# Designing a nanobody against a Pseudoxanthomonas host attachment protein

Our target is a host attachment protein from Pseudoxanthomonas: MSITWILVADRSRARLLSLDSDEGLVRQLECFTNAEGRMRPRELESDRPPTTHDRFGHGRHAVEPHTPSARKVADRFAQQVRDALESGRSEHAFDELVLIAPARFLGALHHAMGPHLRERVALQIAKELTGADERSILSHIERALQQKVEAPSSQATG

Our starting nanobody, numbered sequentially along its chain: QVQLQESGGGLVQAGGSLRLSCAASGYTLMLFAMGWYRQAPGKEREFVAAITRRGSTNYADSVKGRFTISRDNAKNTVYLQMNSLKPEDTAVYYCAASLVAYGGYGYWGQGTQVTVSS

This is the structural model for those sequences.
Amino acid sequence: MSITWILVADRSRARLLSLDSDEGLVRQLECFTNAEGRMRPRELESDRPPTTHDRFGHGRHAVEPHTPSARKVADRFAQQVRDALESGRSEHAFDELVLIAPARFLGALHHAMGPHLRERVALQIAKELTGADERSILSHIERALQQKVEAPSSQATG
Amino acid sequence: QVQLQESGGGLVQAGGSLRLSCAASGYTLMLFAMGWYRQAPGKEREFVAAITRRGSTNYADSVKGRFTISRDNAKNTVYLQMNSLKPEDTAVYYCAASLVAYGGYGYWGQGTQVTVSS
């Protein structure tokens, strides 16, 4: 069986697609929404400072807001997405993984992933494609695969 | 500069045979279909034959019964056995590959010339 999972994500949402190479079919498996990432910065800062602790975690003193930073929100979302990918890996749901996300969020995903999951990553594309249709996503994958073969020593991510 | 590498083209007399090969390299586990297109001078590129990972085949009417496509998934290689060649088969033959059963082909070789003399 030859199944590729394609994750298309940014800090606010992710789409998980499955490419079945035996059937030549793509299916959307799951969508993830980062509720914290959808909140405007003003809404994220609406909570009153606590007298002793931050409401979203470990104790932090008055120099930081009560709401998580944009980086912390993105890191937690990357962990949520990673958990779904790791579940699929452990259940043998895919053979290879393609990651498509802006460079900063790719970094967050990479930091959240263990070595076994990282080894499944066949391709990374640093683009914001969460709003793109399936044909556009596939076209970017095709282009990136051809570019990787043609110029492996000059890859910016290598 | 080619992901897909064709070989086996050349000059042959009418009635003769040729076998084309196309090897794919890189991340080829994703390739659903591989096949062949051809383009004669002054004409549009046309479909010749395709084969899926599971071995399902499709042929242009003009080549049915004369051409046979086959695939070695372990080598990521597709073959086109061309028998009973006619001058009308003269063209550049391009290897092509796709990720899905629908839409166009996203990967193309540079082509190999097949010339059939009368």

Every structure and every effect on binding here is computed, not measured.

## F32G

We begin in the binder's CDR1, where F32 lies against the target loop from S21 to G24. Status of F32G: predicted affinity greatly diminished versus the running best, our starting design.

The mutant has no reliable bound pose. Glycine removes the ring and loosens the backbone, probably depriving the target loop of a surface to rest on. We keep F32.

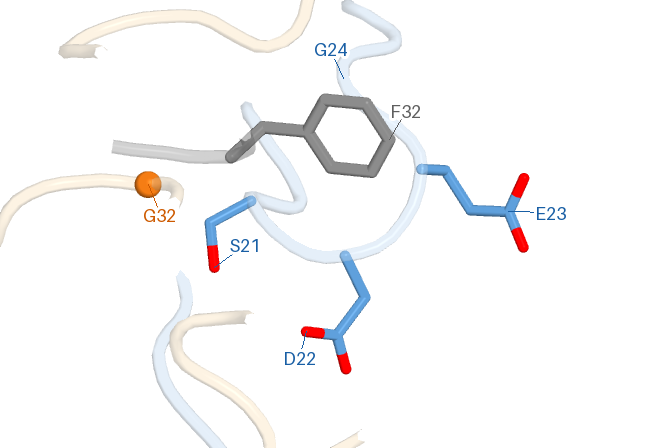
F32G beside target S21, D22, E23 and G24, with the old side chain gray, the new one orange and target residues blue. In every panel, a dashed line is a polar contact in that particular model; only those that persist from model to model count as bonds in the text.

## L29R

Also in CDR1, L29 touches target E96 and hydrogen-bonds through its backbone to S2 and S21. Taken alone, the L29R variant is predicted to bind more tightly than the running best.

Arginine keeps the E96 contact and adds a salt bridge to it. A positive charge likely suits this acidic neighbor better than leucine does. We carry R29 forward.

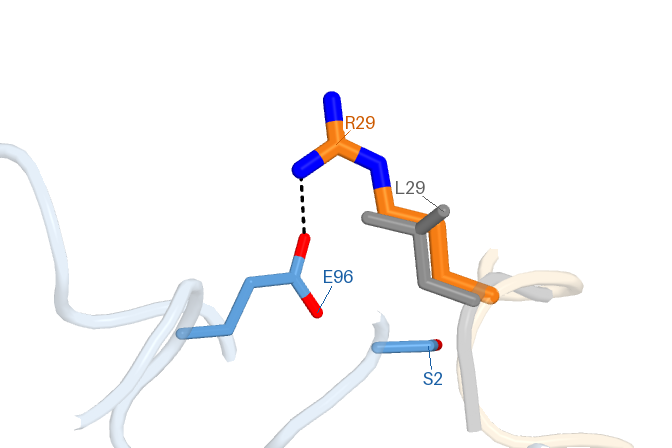
L29R with target S2 and E96.

## M30K, G104I and Y107K

In CDR1, M30 nestles against target T4, L19 and V98. In CDR3, G104 has no lasting contact, while Y107 rests on the target helix at E142, L145 and Q146. For this triple mutant, we'd expect binding to be much weaker than the running best's.

The pose shifts. I104 reaches target R135, L138 and E142, and K107 pairs with E150, but K30 holds on to nothing. A charge may be unwelcome on methionine's largely hydrophobic patch, though we can't single out one substitution. We drop all three.

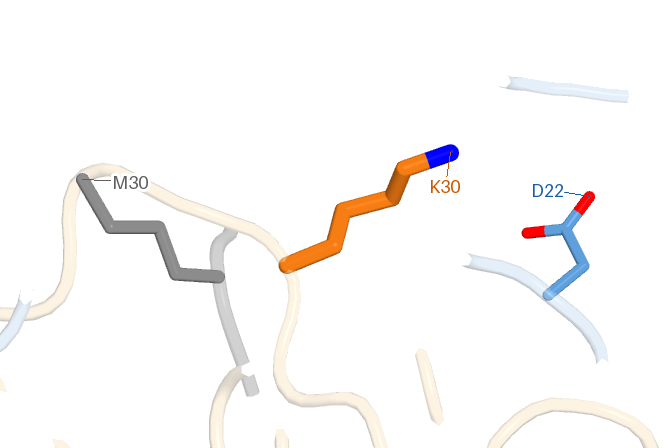
M30K near target D22, with the old binder superimposed on the new pose.

## G106A

G106, in CDR3, only grazes target E142 and Q146. Note on G106A: predicted binding goes up sharply.

The new methyl group sits against E142, and some CDR1 contacts rearrange. Alanine may fill a small gap and stiffen the loop, although one added contact hardly explains so large a gain. A106 joins the running best.

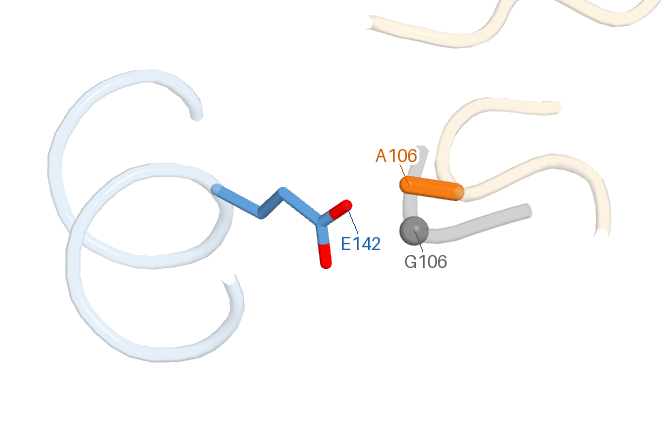
G106A with target E142.

## R29L

Now we return to binder R29, salt-bridged to target E96, and put leucine back. The R29L variant looks, in the prediction, like a far worse binder than the running best.

Leucine still touches E96 but cannot pair with its charge. Other contacts shift too, yet both directions of this swap point to the salt bridge. R29 stays.

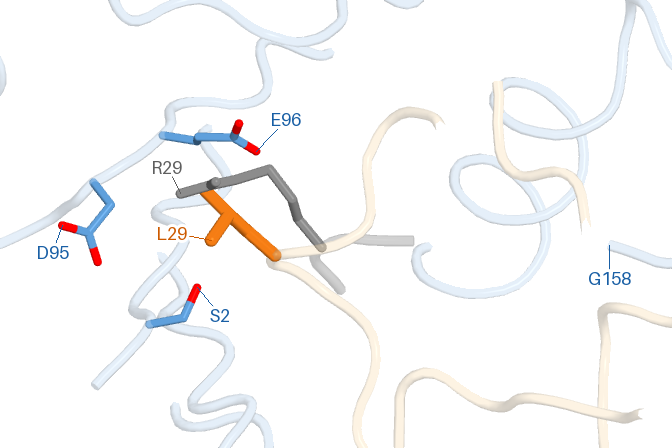
R29L with target S2, D95, E96 and G158.

## L31S

L31, in CDR1, just brushes target S21. Relative to the running best, L31S is predicted to make the nanobody a much poorer binder.

No dependable pose emerges, and the old contacts don't explain why. Perhaps leucine supports the shape of CDR1 itself. We keep it.

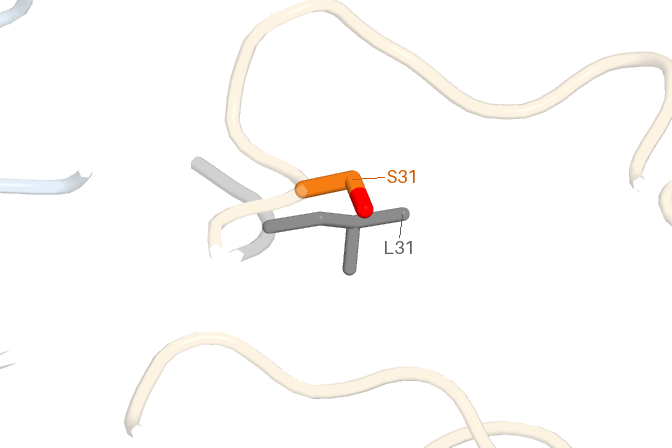
L31S, with no target residue close enough to be drawn.

## R29Y, V100Q and G103S

Here we change R29, the partner of target E96, along with two CDR3 residues. V100 touches target G24 and L138, and G103 skims R135. Status of this trio: computed affinity falls far below the running best's.

The pose is uncertain. Tyrosine gives up the positive charge, and glutamine puts a polar group where valine met a leucine. Either could hurt, as could the serine, and we keep none of them.

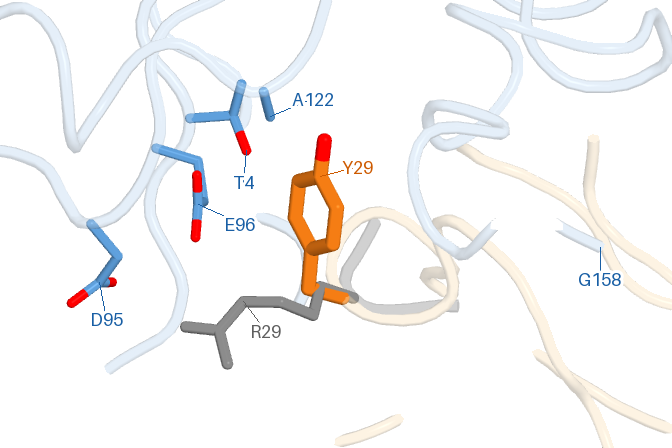
R29Y with target T4, D95, E96, A122 and G158.

## Y27Q, R54G and Y107I

This mutant spans all three binder loops. Y27 hydrogen-bonds to target E96 and touches A122 and L145. R54, in CDR2, forms a salt bridge with target E23. Y107 lies on target E142 and Q146, bonding to the backbone of E142. Taken together, these substitutions are predicted to give tighter binding than the running best.

Q27 hydrogen-bonds to the backbone of A122 and touches L145, G54 lets go of the target, and I107 settles on L145. The binder's framework residue W108 also gains a backbone hydrogen bond to Q146. This mutant alone can't apportion the credit, but the E23 salt bridge seems dispensable here. All three go forward.

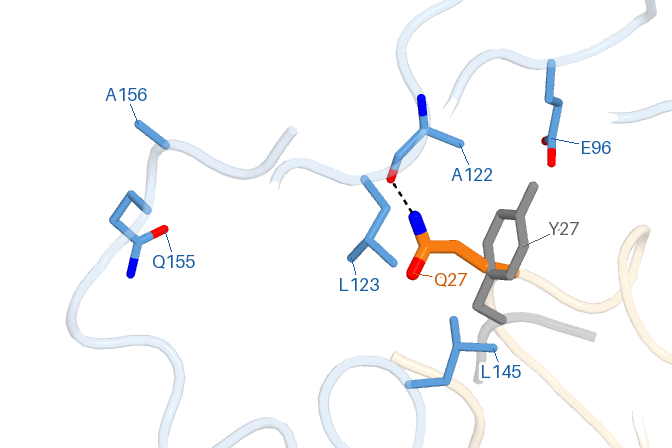
Y27Q with target E96, A122, L123, L145, Q155 and A156.

## I107Y

Next we undo just one of those, at binder I107, which leans on target L145. For the I107Y variant, we'd expect binding to be weaker than the running best's.

Tyrosine touches more of the helix, at E142, L145 and Q146, yet the binder loses the W108 hydrogen bond and two polar contacts from R53. The compact isoleucine may let its neighbors seat better, and it likely supplied some of the preceding gain. I107 stays.

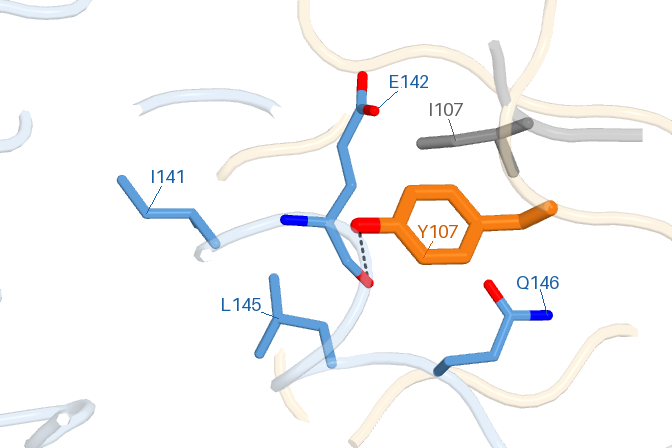
I107Y with target I141, E142, L145 and Q146.

## F32M, L99Y and A101G

Binder F32 covers target D22 to G24. In CDR3, L99 rests on target E142 and L145, and A101 makes a backbone-to-backbone hydrogen bond with G24. Note on this combination: modelled binding goes down steeply.

We get no trustworthy pose. Losing the ring, crowding the helix or loosening the backbone at G24 might each contribute. We discard the set.

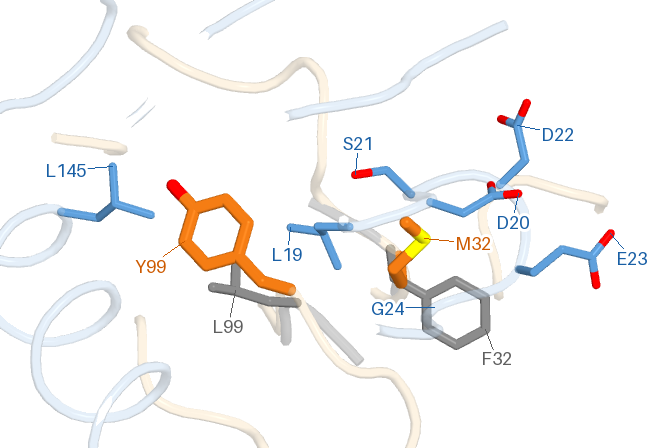
L99Y and F32M near target L19, the D20 to G24 loop and L145, with the mutant superimposed on the earlier design's pose.

## L99N

Now we change only binder L99, with its contacts to target E142 and L145. The L99N variant is predicted to be a far worse binder than the running best.

It has no convincing pose. Asparagine is close to leucine in size but polar, which suggests this spot needs a hydrophobic side chain. We keep leucine.

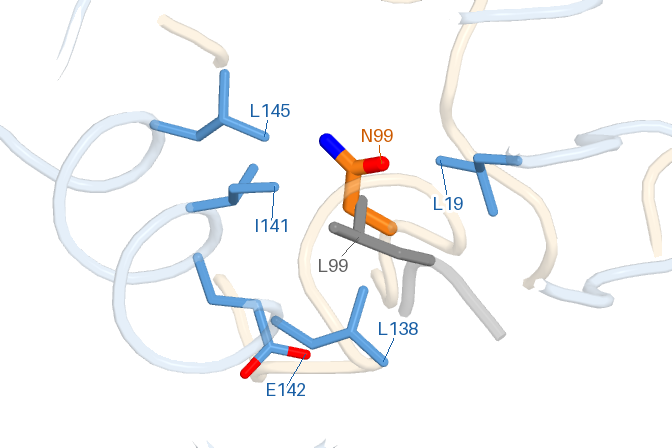
L99N near target L19, L138, I141, E142 and L145, overlaid on the earlier design's pose.

## I107S

Back at binder I107, against target L145, we try serine. Relative to the running best, I107S makes for a poorer predicted binder.

Serine leaves L145 and merely grazes Q147, while binder A101 loses its packing against G24. With tyrosine also behind, a medium-sized hydrophobic residue seems to fit best. We retain I107.

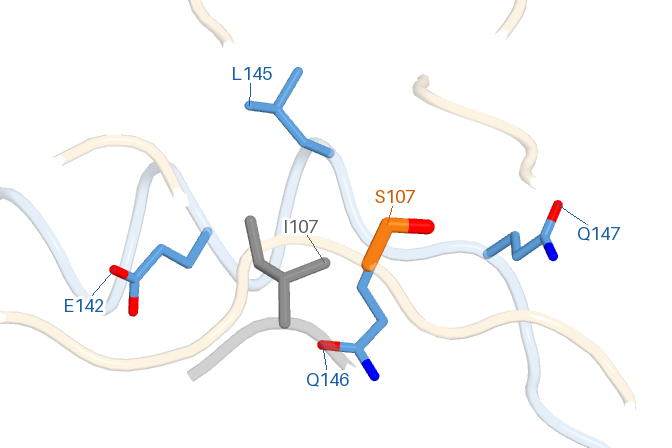
I107S with target E142, L145, Q146 and Q147.

## R53P

In CDR2, R53 hydrogen-bonds to the backbone of target S21 and forms a salt bridge with D22. Status of R53P: predicted affinity roughly retained from the running best.

Proline gives up both bonds and hardly reaches either residue. Those interactions may be exposed to water and so contribute little. With no gain, R53 remains.

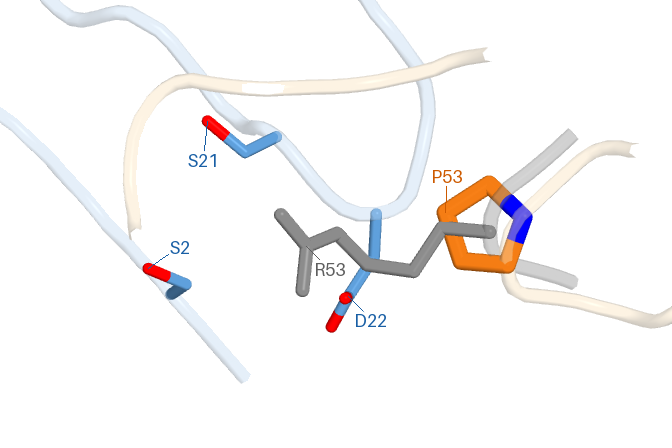
R53P with target S2, S21 and D22.

## L99S

We revisit binder L99, seated on target E142 and L145. Taken alone, the L99S variant is expected to bind far less tightly than the running best.

Again the pose is unresolved. Serine, like asparagine, probably fails to cover the hydrophobic face of the helix. L99 stays.

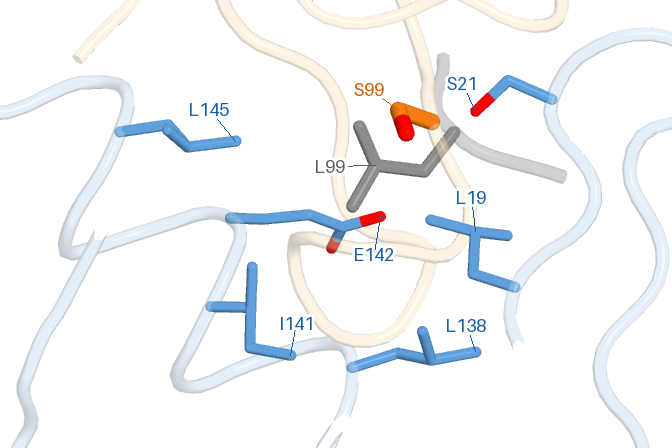
L99S near target L19, S21, L138, I141, E142 and L145, overlaid on the earlier design's pose.

## Y102H

Y102, in CDR3, touches target L25 and hydrogen-bonds to E134. For the Y102H variant, we'd expect binding to be about on par with the running best's.

The shorter histidine makes no persistent contact, so tyrosine's interactions appear to add little. We leave Y102 in place.

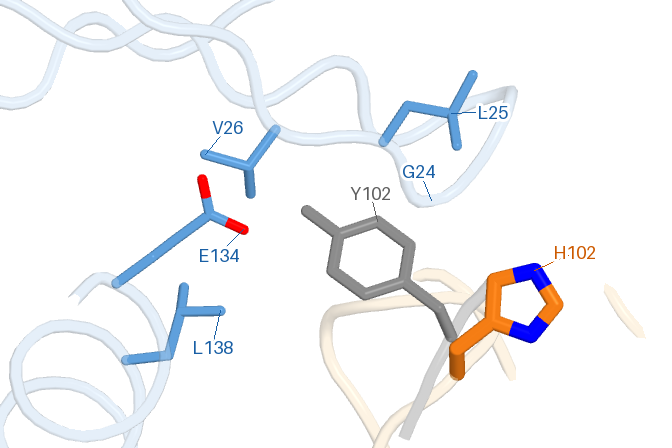
Y102H with target G24, L25, V26, E134 and L138.

## The resulting design

The overall best carries Y27Q, L29R, R54G, G106A and Y107I. Its interface is confidently modelled, and it is predicted to bind far better than the start.

Its sequence: QVQLQESGGGLVQAGGSLRLSCAASGQTRMLFAMGWYRQAPGKEREFVAAITRGGSTNYADSVKGRFTISRDNAKNTVYLQMNSLKPEDTAVYYCAASLVAYGGYAIWGQGTQVTVSS

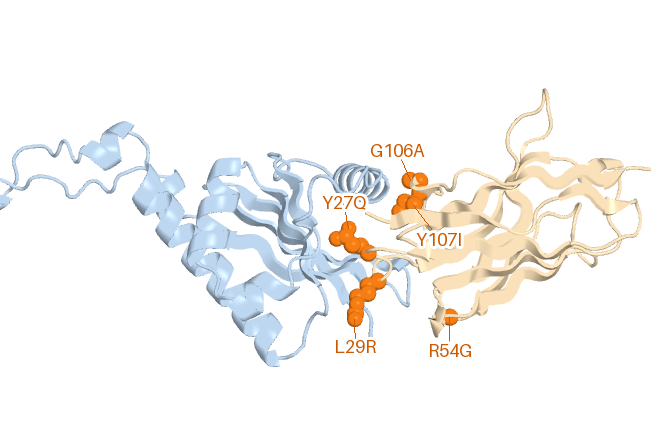
The final complex, with the target pale blue, the binder pale orange and side chains that differ from the start as orange spheres.

## What this target wants

The predictions favor a binder that holds both the target's S21 to G24 loop and its helix around E142 and L145. In CDR1, that means arginine at 29 to pair with target E96, phenylalanine at 32 against the loop, and leucine at 31 despite its scant contact. In CDR3, they favor leucine at 99, alanine at 106 and isoleucine at 107 along the helix.

Binder Q27, M30, V100 and A101 also sit in the interface, but changed only in combinations, so their individual needs are less certain. The polar contacts from binder positions 53, 54 and 102 appear negotiable.

The predictions argue against glycine at 32, serine at 31, small polar residues at 99, tyrosine or serine at 107, and losing the charge at 29. Hydrophobic fit and one well-placed salt bridge seem to matter more than simply adding contacts.